An exposed β-strand beside a helix poses two chemical problems at once. The strand's backbone needs hydrogen-bond partners, and the surrounding side chains, here acidic on the strand and basic on the helix, must trade water for something equally accommodating. This site belonged to a bacterial ACT domain-containing protein, and the binder was an 88-residue miniprotein. All structures and effects below are a structural model's predictions, plausible but unverified.

Target sequence: MPRVKQISAWVADRPGVMGEVADALGQKGVSIRAFMASVLDGRGFLRMVVDKPAAARRALTAHGWEITEDEVVEVTLPDRPGALGEVADRLGAKGINVQYAYVGTAGSAKQVNLYLAVADVAAALRALR

Starting binder: MKLSLEFKSKGNTYKIEAEKLDDGKLKLSLFKYDKKKKKFDKPVAVIISKLTEENLDDIMKDFAVNAGDKKVEEEGKKFKKEVFDNLN

Predicted complex (target, then binder):
Amino acid sequence: MPRVKQISAWVADRPGVMGEVADALGQKGVSIRAFMASVLDGRGFLRMVVDKPAAARRALTAHGWEITEDEVVEVTLPDRPGALGEVADRLGAKGINVQYAYVGTAGSAKQVNLYLAVADVAAALRALR
Amino acid sequence: MKLSLEFKSKGNTYKIEAEKLDDGKLKLSLFKYDKKKKKFDKPVAVIISKLTEENLDDIMKDFAVNAGDKKVEEEGKKFKKEVFDNLN
């Protein structure tokens, strides 16, 4: 599960904005596989992994939101205690710093996807082999 | 350093700006001249992405969809060489 595109949107930090973004994507038939909301520099910053990145980018820019694209590492894990820690320990042993992480849906109810932001995606992928 | 390309299409004046950010990513902005304010005001679309030929092609296609004008993609593709020559 090597690398995937993360789409991020800068939004107003106000009630309801996350719903507006989700509705904009839903109206265009874009499924959200993972989503993380935070506040950066006094603005809302929504990170997501979607099934149709190009369609998502078009839909979100049409609403006037500034879009940033990044690559993140996708790891499919068994949905059990300790699974995330095992991955984090492997990265730590190789000196790979995780800048942030979030989880999303996988193809099975027994699995989850972990999304990892790292400075060097190729190095992280090598460390996880 | 900022690069720009202005062009006219279907009675509109557009500007595409390209800027390399501190982290090495490319910020591409599409502007449409605001006839009421007599200037380029807020951009119509802003996309920040890794500087690659594929990403530039995808972004120019998206700008054309956002503008409703395929000329935006055509002109954006002409701009691509200047972006790579000066911001890569």

At the start, the binder's fourth strand paired with the target's backbone at Ile67 and Glu69, while its helix faced target Arg57, Arg58 and Thr61. Each candidate was compared with the parent sequence, the best design up to that point. Mutated residues are always the binder's, and the residues they touch are the target's.

## Candidate 1: position 49

Ser49, in the loop after the fourth strand, was changed to Pro. It had touched and hydrogen-bonded to target Glu69. This variant was predicted to bind far worse, and could not be placed reliably on the target. Proline cannot donate a hydrogen bond and restricts the backbone, which may have mattered in this pose.

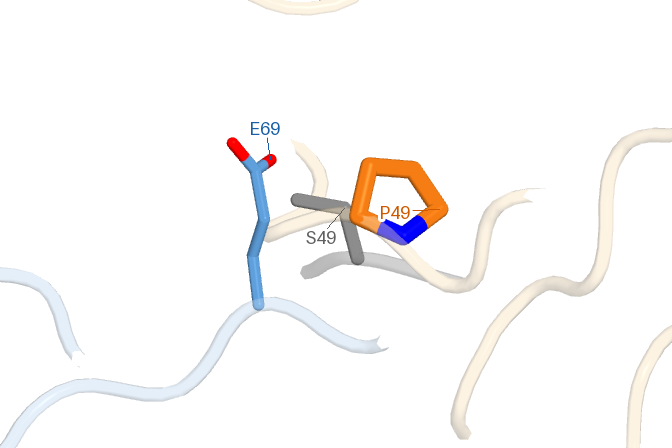
Ser49 to Pro beside Glu69, with the old side chain gray, the new one orange and the target blue. Here and below, any dashes link polar atoms that lie close in one sampled model; some don't hold up in repeat predictions, and the text doesn't count them.

## Candidate 2: positions 46 and 49

Val46 went to Phe and Ser49 to Glu. Val46 had rested on target Glu66 and paired with Ile67, while Ser49 bonded to Glu69. With these in place, predicted binding was far weaker than the parent's. No dependable complex emerged; a crowded ring or repulsion between glutamates could have been responsible.

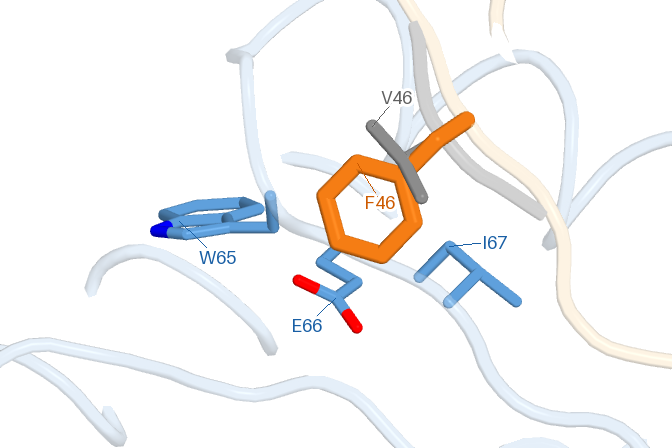
Val46 to Phe, overlaid on the parent's pose near target Trp65, Glu66 and Ile67.

## Candidate 3: positions 5, 48, 51 and 55

The mutations were Leu5 to Lys, Ile48 to Val, Leu51 to Ile and Asn55 to Asp. Ile48 had paired with the target strand and touched Glu66 and Thr68, Asn55 grazed Lys5, and the leucines made no lasting contact. The set was predicted to make the binder less potent. Val48 kept the pairing but no longer reached Glu66, and binder Asn66 lost its bond to Thr61, suggesting a looser fit.

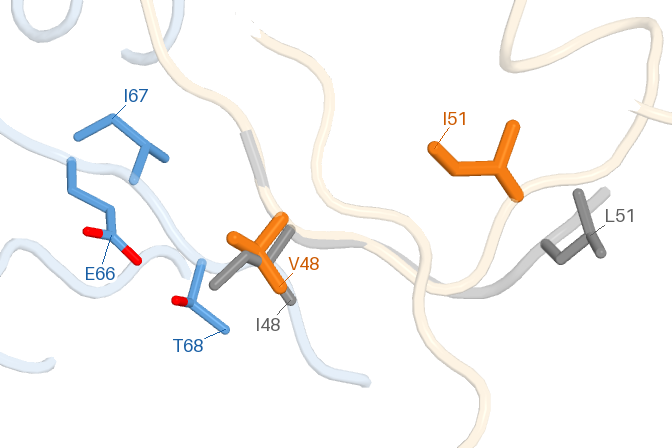
Ile48 to Val and Leu51 to Ile, with target Glu66, Ile67 and Thr68.

## Candidate 4: positions 43 and 44

Pro43 went to Lys and Val44 to Thr, early in the fourth strand. Pro43 had no regular partner, and Val44 only brushed target Thr61. The pair gave a greatly improved predicted affinity and was carried forward.

Thr44 lay against Thr61 and Gly64 and hydrogen-bonded to the Trp65 backbone, while Lys43 grazed Gly64. The pose shifted by one residue along the strand, so binder Ala45 and Thr47's predecessor, Ile47, took over the pairing from Val46 and Ile48. Binder Lys27 also gained a salt bridge to Glu66. The new hydroxyl and the loss of proline's constraint could both have favored this alignment.

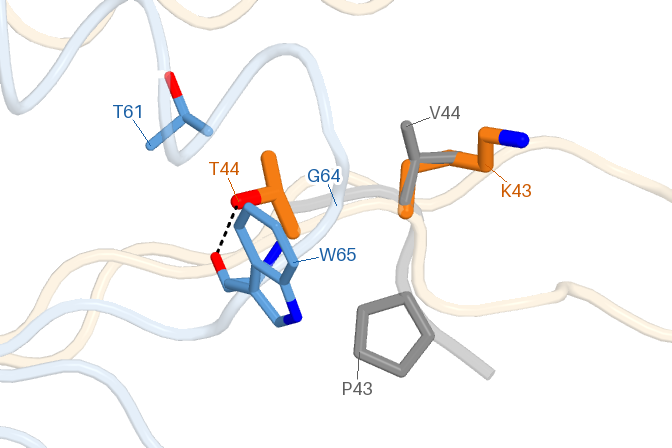
Val44 to Thr and Pro43 to Lys near target Thr61, Gly64 and Trp65, with the old binder overlaid on the new pose.

## Candidate 5: position 47

Ile47, now paired with target Ile67 and Glu69 and touching Thr68, was changed to Thr. In short, better binding was likely, and this became the parent sequence. Thr47 kept those contacts, and binder Lys42 gained a salt bridge to Glu66. Threonine retains the β-branching that suits strands, and its polarity probably fitted these surroundings better.

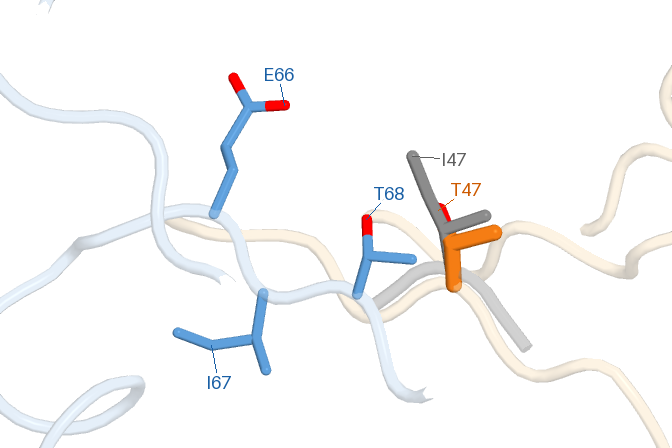
Ile47 to Thr beside target Glu66, Ile67 and Thr68.

## Candidate 6: positions 25, 45, 47 and 65

This candidate combined Lys25 to Tyr, Ala45 to Ser, Thr47 to Tyr and Val65 to Phe. Lys25 had formed a salt bridge with target Asp70, Ala45 and Thr47 held the strand pairing, and Val65 skimmed Ala62. The binder became a far weaker one in the model. It adopted a different pose, with Tyr25 at Thr61, Ser45 paired to Glu69, Tyr47 reaching Arg57 and Phe65 at Gln99 and Tyr100. The added rings may not have fitted the previous arrangement.

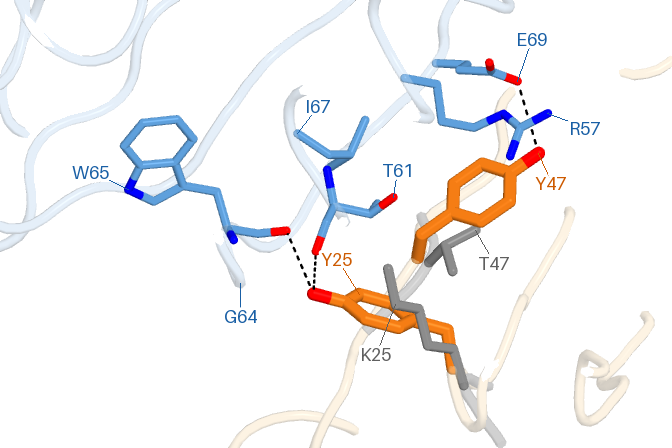
Thr47 to Tyr and Lys25 to Tyr near target Arg57, Thr61, Trp65 and Glu69, with the old binder overlaid on the new pose.

## Candidate 7: positions 58, 59, 65 and 66

In the helix, Asp58 went to Pro, Ile59 to Met, Val65 to Ala and Asn66 to Thr. Asp58 had formed a salt bridge with target Arg57, Ile59 and Val65 made glancing contacts, and Asn66 bonded to the Thr61 backbone. The prediction was that this variant bound far worse. Thr66 kept its bond and Met59 remained marginal, but Ala65 lost contact and Pro58 gave up the salt bridge. Proline may also have distorted the helix.

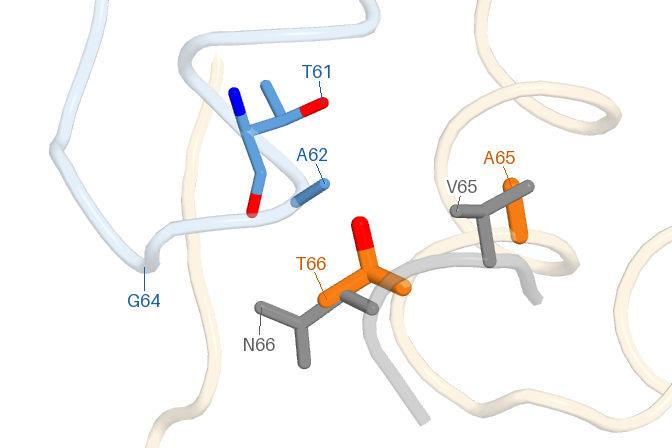
Asn66 to Thr and Val65 to Ala near target Thr61, Ala62 and Gly64.

## Candidate 8: positions 44, 45, 48 and 49

The mutations were Thr44 to Ser, Ala45 to Arg, Ile48 to Arg and Ser49 to Tyr. Thr44 had gripped the target's Gly64–Trp65 loop, Ala45 paired with Ile67, and the other two touched Glu69. With them in place, computed binding was much weaker than the parent's, and the position of the binder was uncertain. Arginines might seem suited to an acidic strand, but the added bulk perhaps obstructed pairing.

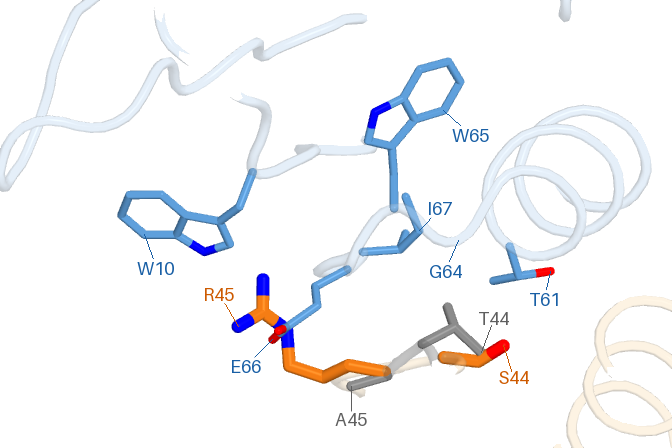
Ala45 to Arg and Thr44 to Ser, overlaid on the parent's pose near target Thr61, Trp65, Glu66 and Ile67.

## Candidate 9: positions 48, 59, 62 and 66

Ile48 went to Val, Ile59 to Leu, Asp62 to Asn and Asn66 to Phe. The isoleucines had touched target Glu69 and, lightly, Arg57. Asp62 bridged Arg57 and Arg58, and Asn66 bonded to Thr61. Together these were expected to leave the binder far less potent. The model found no trustworthy placement, possibly because both the charge at 62 and the polar side chain at 66 were gone.

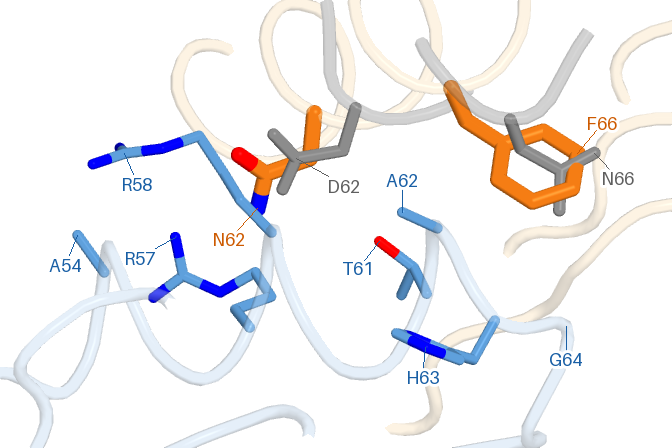
Asp62 to Asn and Asn66 to Phe near target Arg57, Arg58 and Thr61.

## Candidate 10: positions 45 and 48

Ala45, which lay on target Glu66 and paired with Ile67, went to Val, and Ile48, against Glu69, went to Met. The predicted affinity was severely compromised. Both new residues kept the old contacts, though binder Lys27 lost its salt bridge to Glu66. The contacts alone did not explain so large a drop.

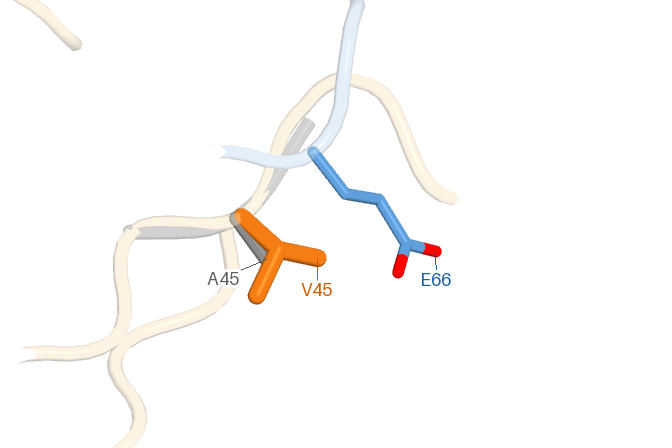
Ala45 to Val beside target Glu66.

## Candidate 11: positions 42, 47, 49 and 62

This candidate carried Lys42 to Val, Thr47 to Val, Ser49 to Asn and Asp62 to Gln. Lys42 had bridged to target Glu66 and Asp62 to both arginines; Thr47 paired with the strand and Ser49 grazed Glu69. Put briefly, much worse binding was likely. No binding mode stood out, plausibly because charge pairs were removed on both sides of the site.

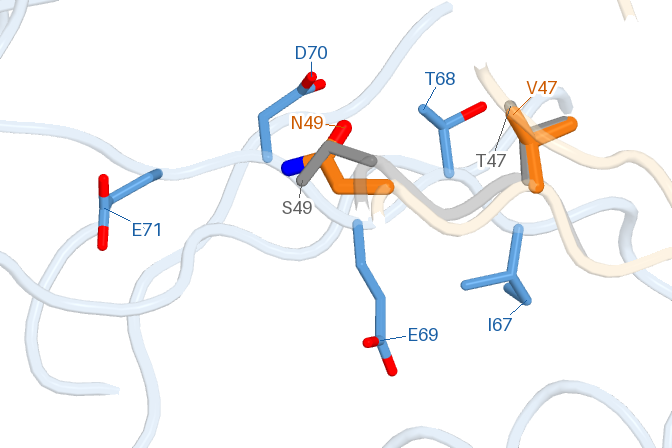
Thr47 to Val and Ser49 to Asn along target Ile67 to Glu71.

## Candidate 12: position 59

Ile59, in slight contact with target Arg57, was changed to Arg. The binder became a far weaker one by prediction, with no reliable docking. The mutation probably set like charges together, though it may also have disturbed the binder's own packing.

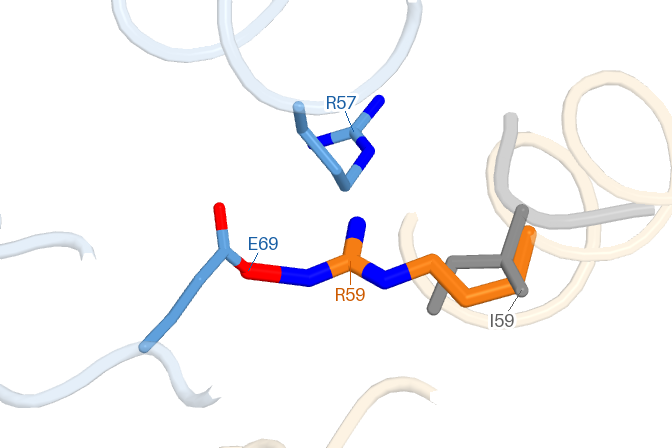
Ile59 to Arg near target Arg57 and Glu69.

## Candidate 13: positions 5, 49, 55 and 61

The mutations were Leu5 to Arg, Ser49 to Pro, Asn55 to Glu and Lys61 to Glu. Of the old residues, only Ser49 had touched the target, lightly, at Glu69. This variant was predicted to bind better and became the parent sequence.

Glu55 formed salt bridges with target Lys5 and Arg57, despite sitting near the like-charged Glu69, and Glu61 bridged to Arg58. Arg5 stayed clear of the target. Better charge matching was a likely reason, though no mutation was isolated. Pro49, unfavorable in candidate 1, now rested on Glu69, perhaps tolerated because the pose had shifted and Ser49's hydrogen bond was already gone.

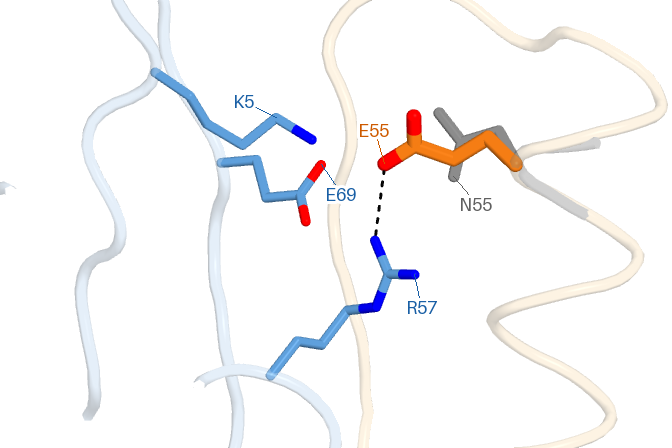
Asn55 to Glu among target Lys5, Arg57 and Glu69.

## Candidate 14: positions 42, 45, 46 and 61

Lys42 went to Tyr, Ala45 to Val, Val46 to Ala and Glu61 to Leu. Lys42 and Glu61 had bridged to target Glu66 and Arg58, Ala45 paired with Ile67, and Val46 touched Arg57. With these in place, modelled binding was far weaker than the parent's. The complex was poorly defined, consistent with losing salt bridges and altering the strand's fit.

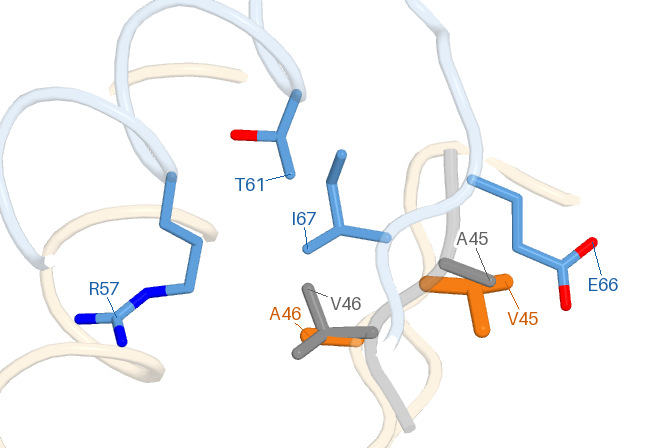
Ala45 to Val and Val46 to Ala near target Arg57, Thr61, Glu66 and Ile67.

## Candidate 15: positions 44 and 61

Thr44 returned to Val and Glu61 to Lys. They had bonded to the target's Trp65 backbone and Arg58, respectively. The pair was predicted to render the binder far less potent. Val44 still touched Thr61 and Gly64 but lacked the hydrogen bond, Lys61 lost contact, and binder Lys42 and Val65 let go of Glu66 and Arg58. Shape alone apparently could not replace the polar interactions, though the two effects were not separated.

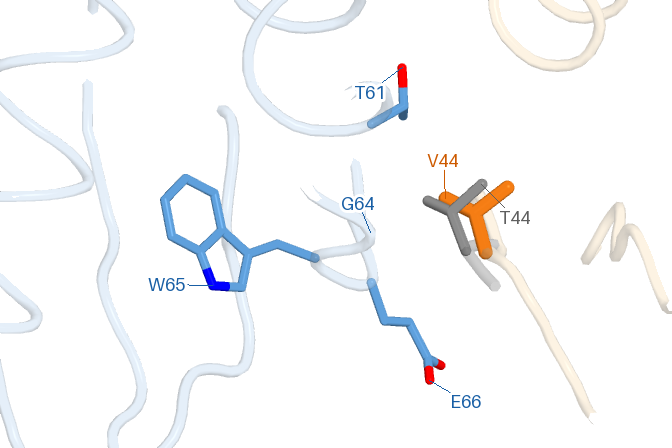
Thr44 to Val near target Thr61, Gly64, Trp65 and Glu66.

## Candidate 16: positions 15 and 28

Lys15 went to Arg and Leu28 to Phe, in the second and third strands, where neither had a steady target partner. Predicted affinity was roughly conserved, and the parent was kept. The new residues also stayed off the interface, which probably explained the result, although binder Lys42 no longer pressed against Glu66.

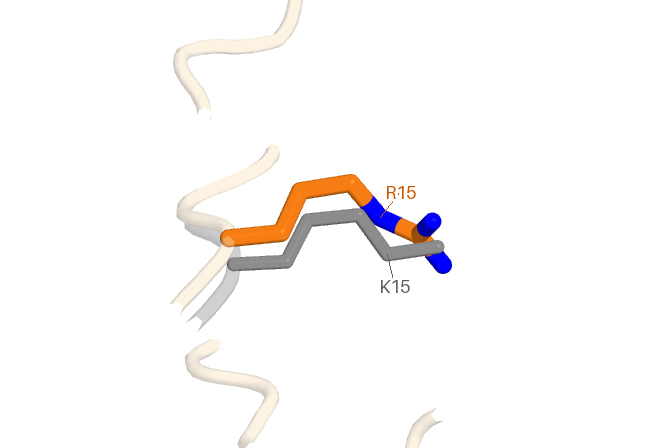
Lys15 to Arg, with no target residue close enough to draw.

## Candidate 17: position 56

Leu56, a helix residue without lasting target contact, was changed to Phe. In short, no real change in binding was likely, and the parent stayed. Phe56 did not engage the target either, and binder Val65's loss of contact with Arg58 seemed to cost little.

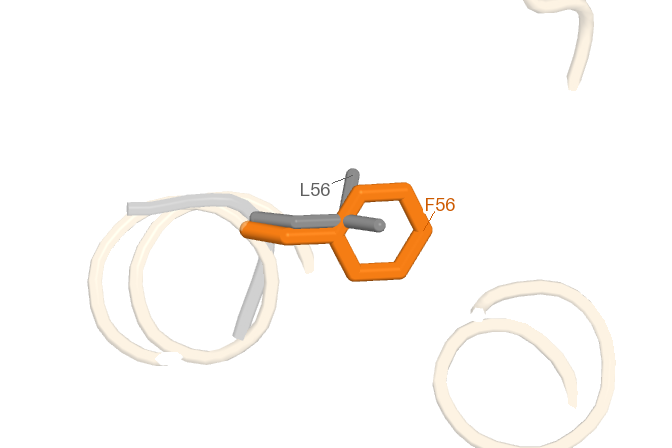
Leu56 to Phe, with no target residue within drawing range.

## Candidate 18: positions 43, 45, 59 and 62

The mutations were Lys43 to Ser, Ala45 to Phe, Ile59 to Gln and Asp62 to Trp. Lys43 had grazed target Gly64, Ala45 paired with Ile67, Ile59 lay on Arg57, and Asp62 bridged both arginines. The binder became a much weaker one in the model, without a credible pose. Large rings at close contacts and the lost charge were plausible causes.

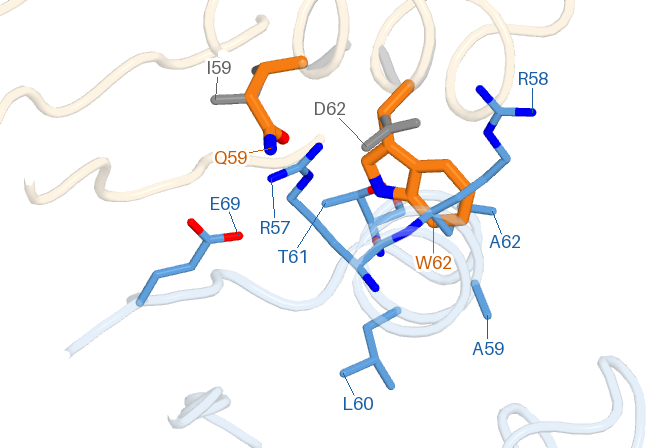
Asp62 to Trp and Ile59 to Gln, overlaid on the parent's pose near target Arg57, Arg58 and Thr61.

## Candidate 19: positions 37 and 41

Lys37 went to Asp in a loop, and Asp41 to Glu in the fourth strand. Neither had touched the target consistently. This variant was predicted to bind about the same and was not adopted. Both new residues remained out of contact, so their charges probably mattered little.

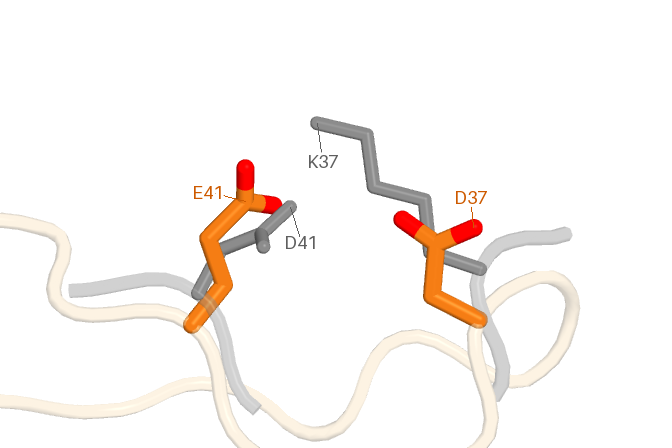
Lys37 to Asp and Asp41 to Glu, with no target residue near enough to show.

## The resulting design and the site's preferences

Candidate 13 was the best overall, with a confidently modelled interface and far better predicted binding than the start. It carried Leu5 to Arg, Pro43 to Lys, Val44 to Thr, Ile47 to Thr, Ser49 to Pro, Asn55 to Glu and Lys61 to Glu.

Final binder: MKLSREFKSKGNTYKIEAEKLDDGKLKLSLFKYDKKKKKFDKKTAVTIPKLTEEELDDIMEDFAVNAGDKKVEEEGKKFKKEVFDNLN

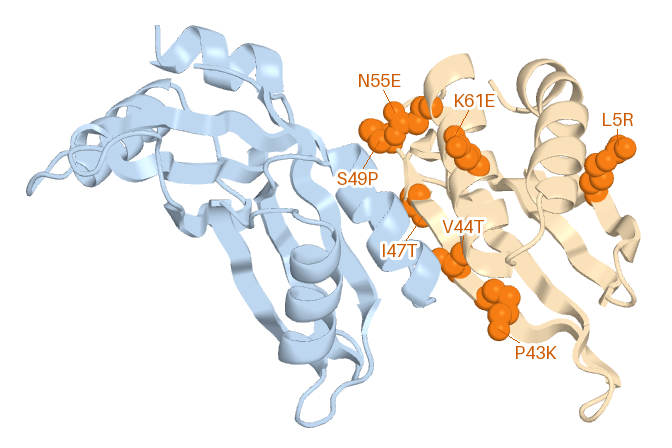
The final complex, with the target pale blue, the binder pale orange and the changed side chains as orange spheres.

The predictions favored a binder strand paired with target Ile67 and Glu69 through compact residues: Ala at 45 and Thr, in preference to Ile, at 47. Thr44 added a hydrogen bond to the target's Trp65 backbone, and binder Asn66 another to that of Thr61. Around this pairing they favored matched charges, with binder Lys25 facing Asp70, Lys27 and Lys42 facing Glu66, and the acidic Glu55, Glu61 and Asp62 facing target Lys5, Arg57 and Arg58. Hydrophobic binder residues at 46, 48 and 59 lay against the side chains of Arg57 and Glu69.

The predictions disfavored Arg at binder position 59 and, though only tested alongside other mutations, larger residues at 45, aromatic rings along the pairing strand and loss of the charge at 62. Proline at 49 appeared to depend on context, and the mutations tried only away from the interface made little predicted difference.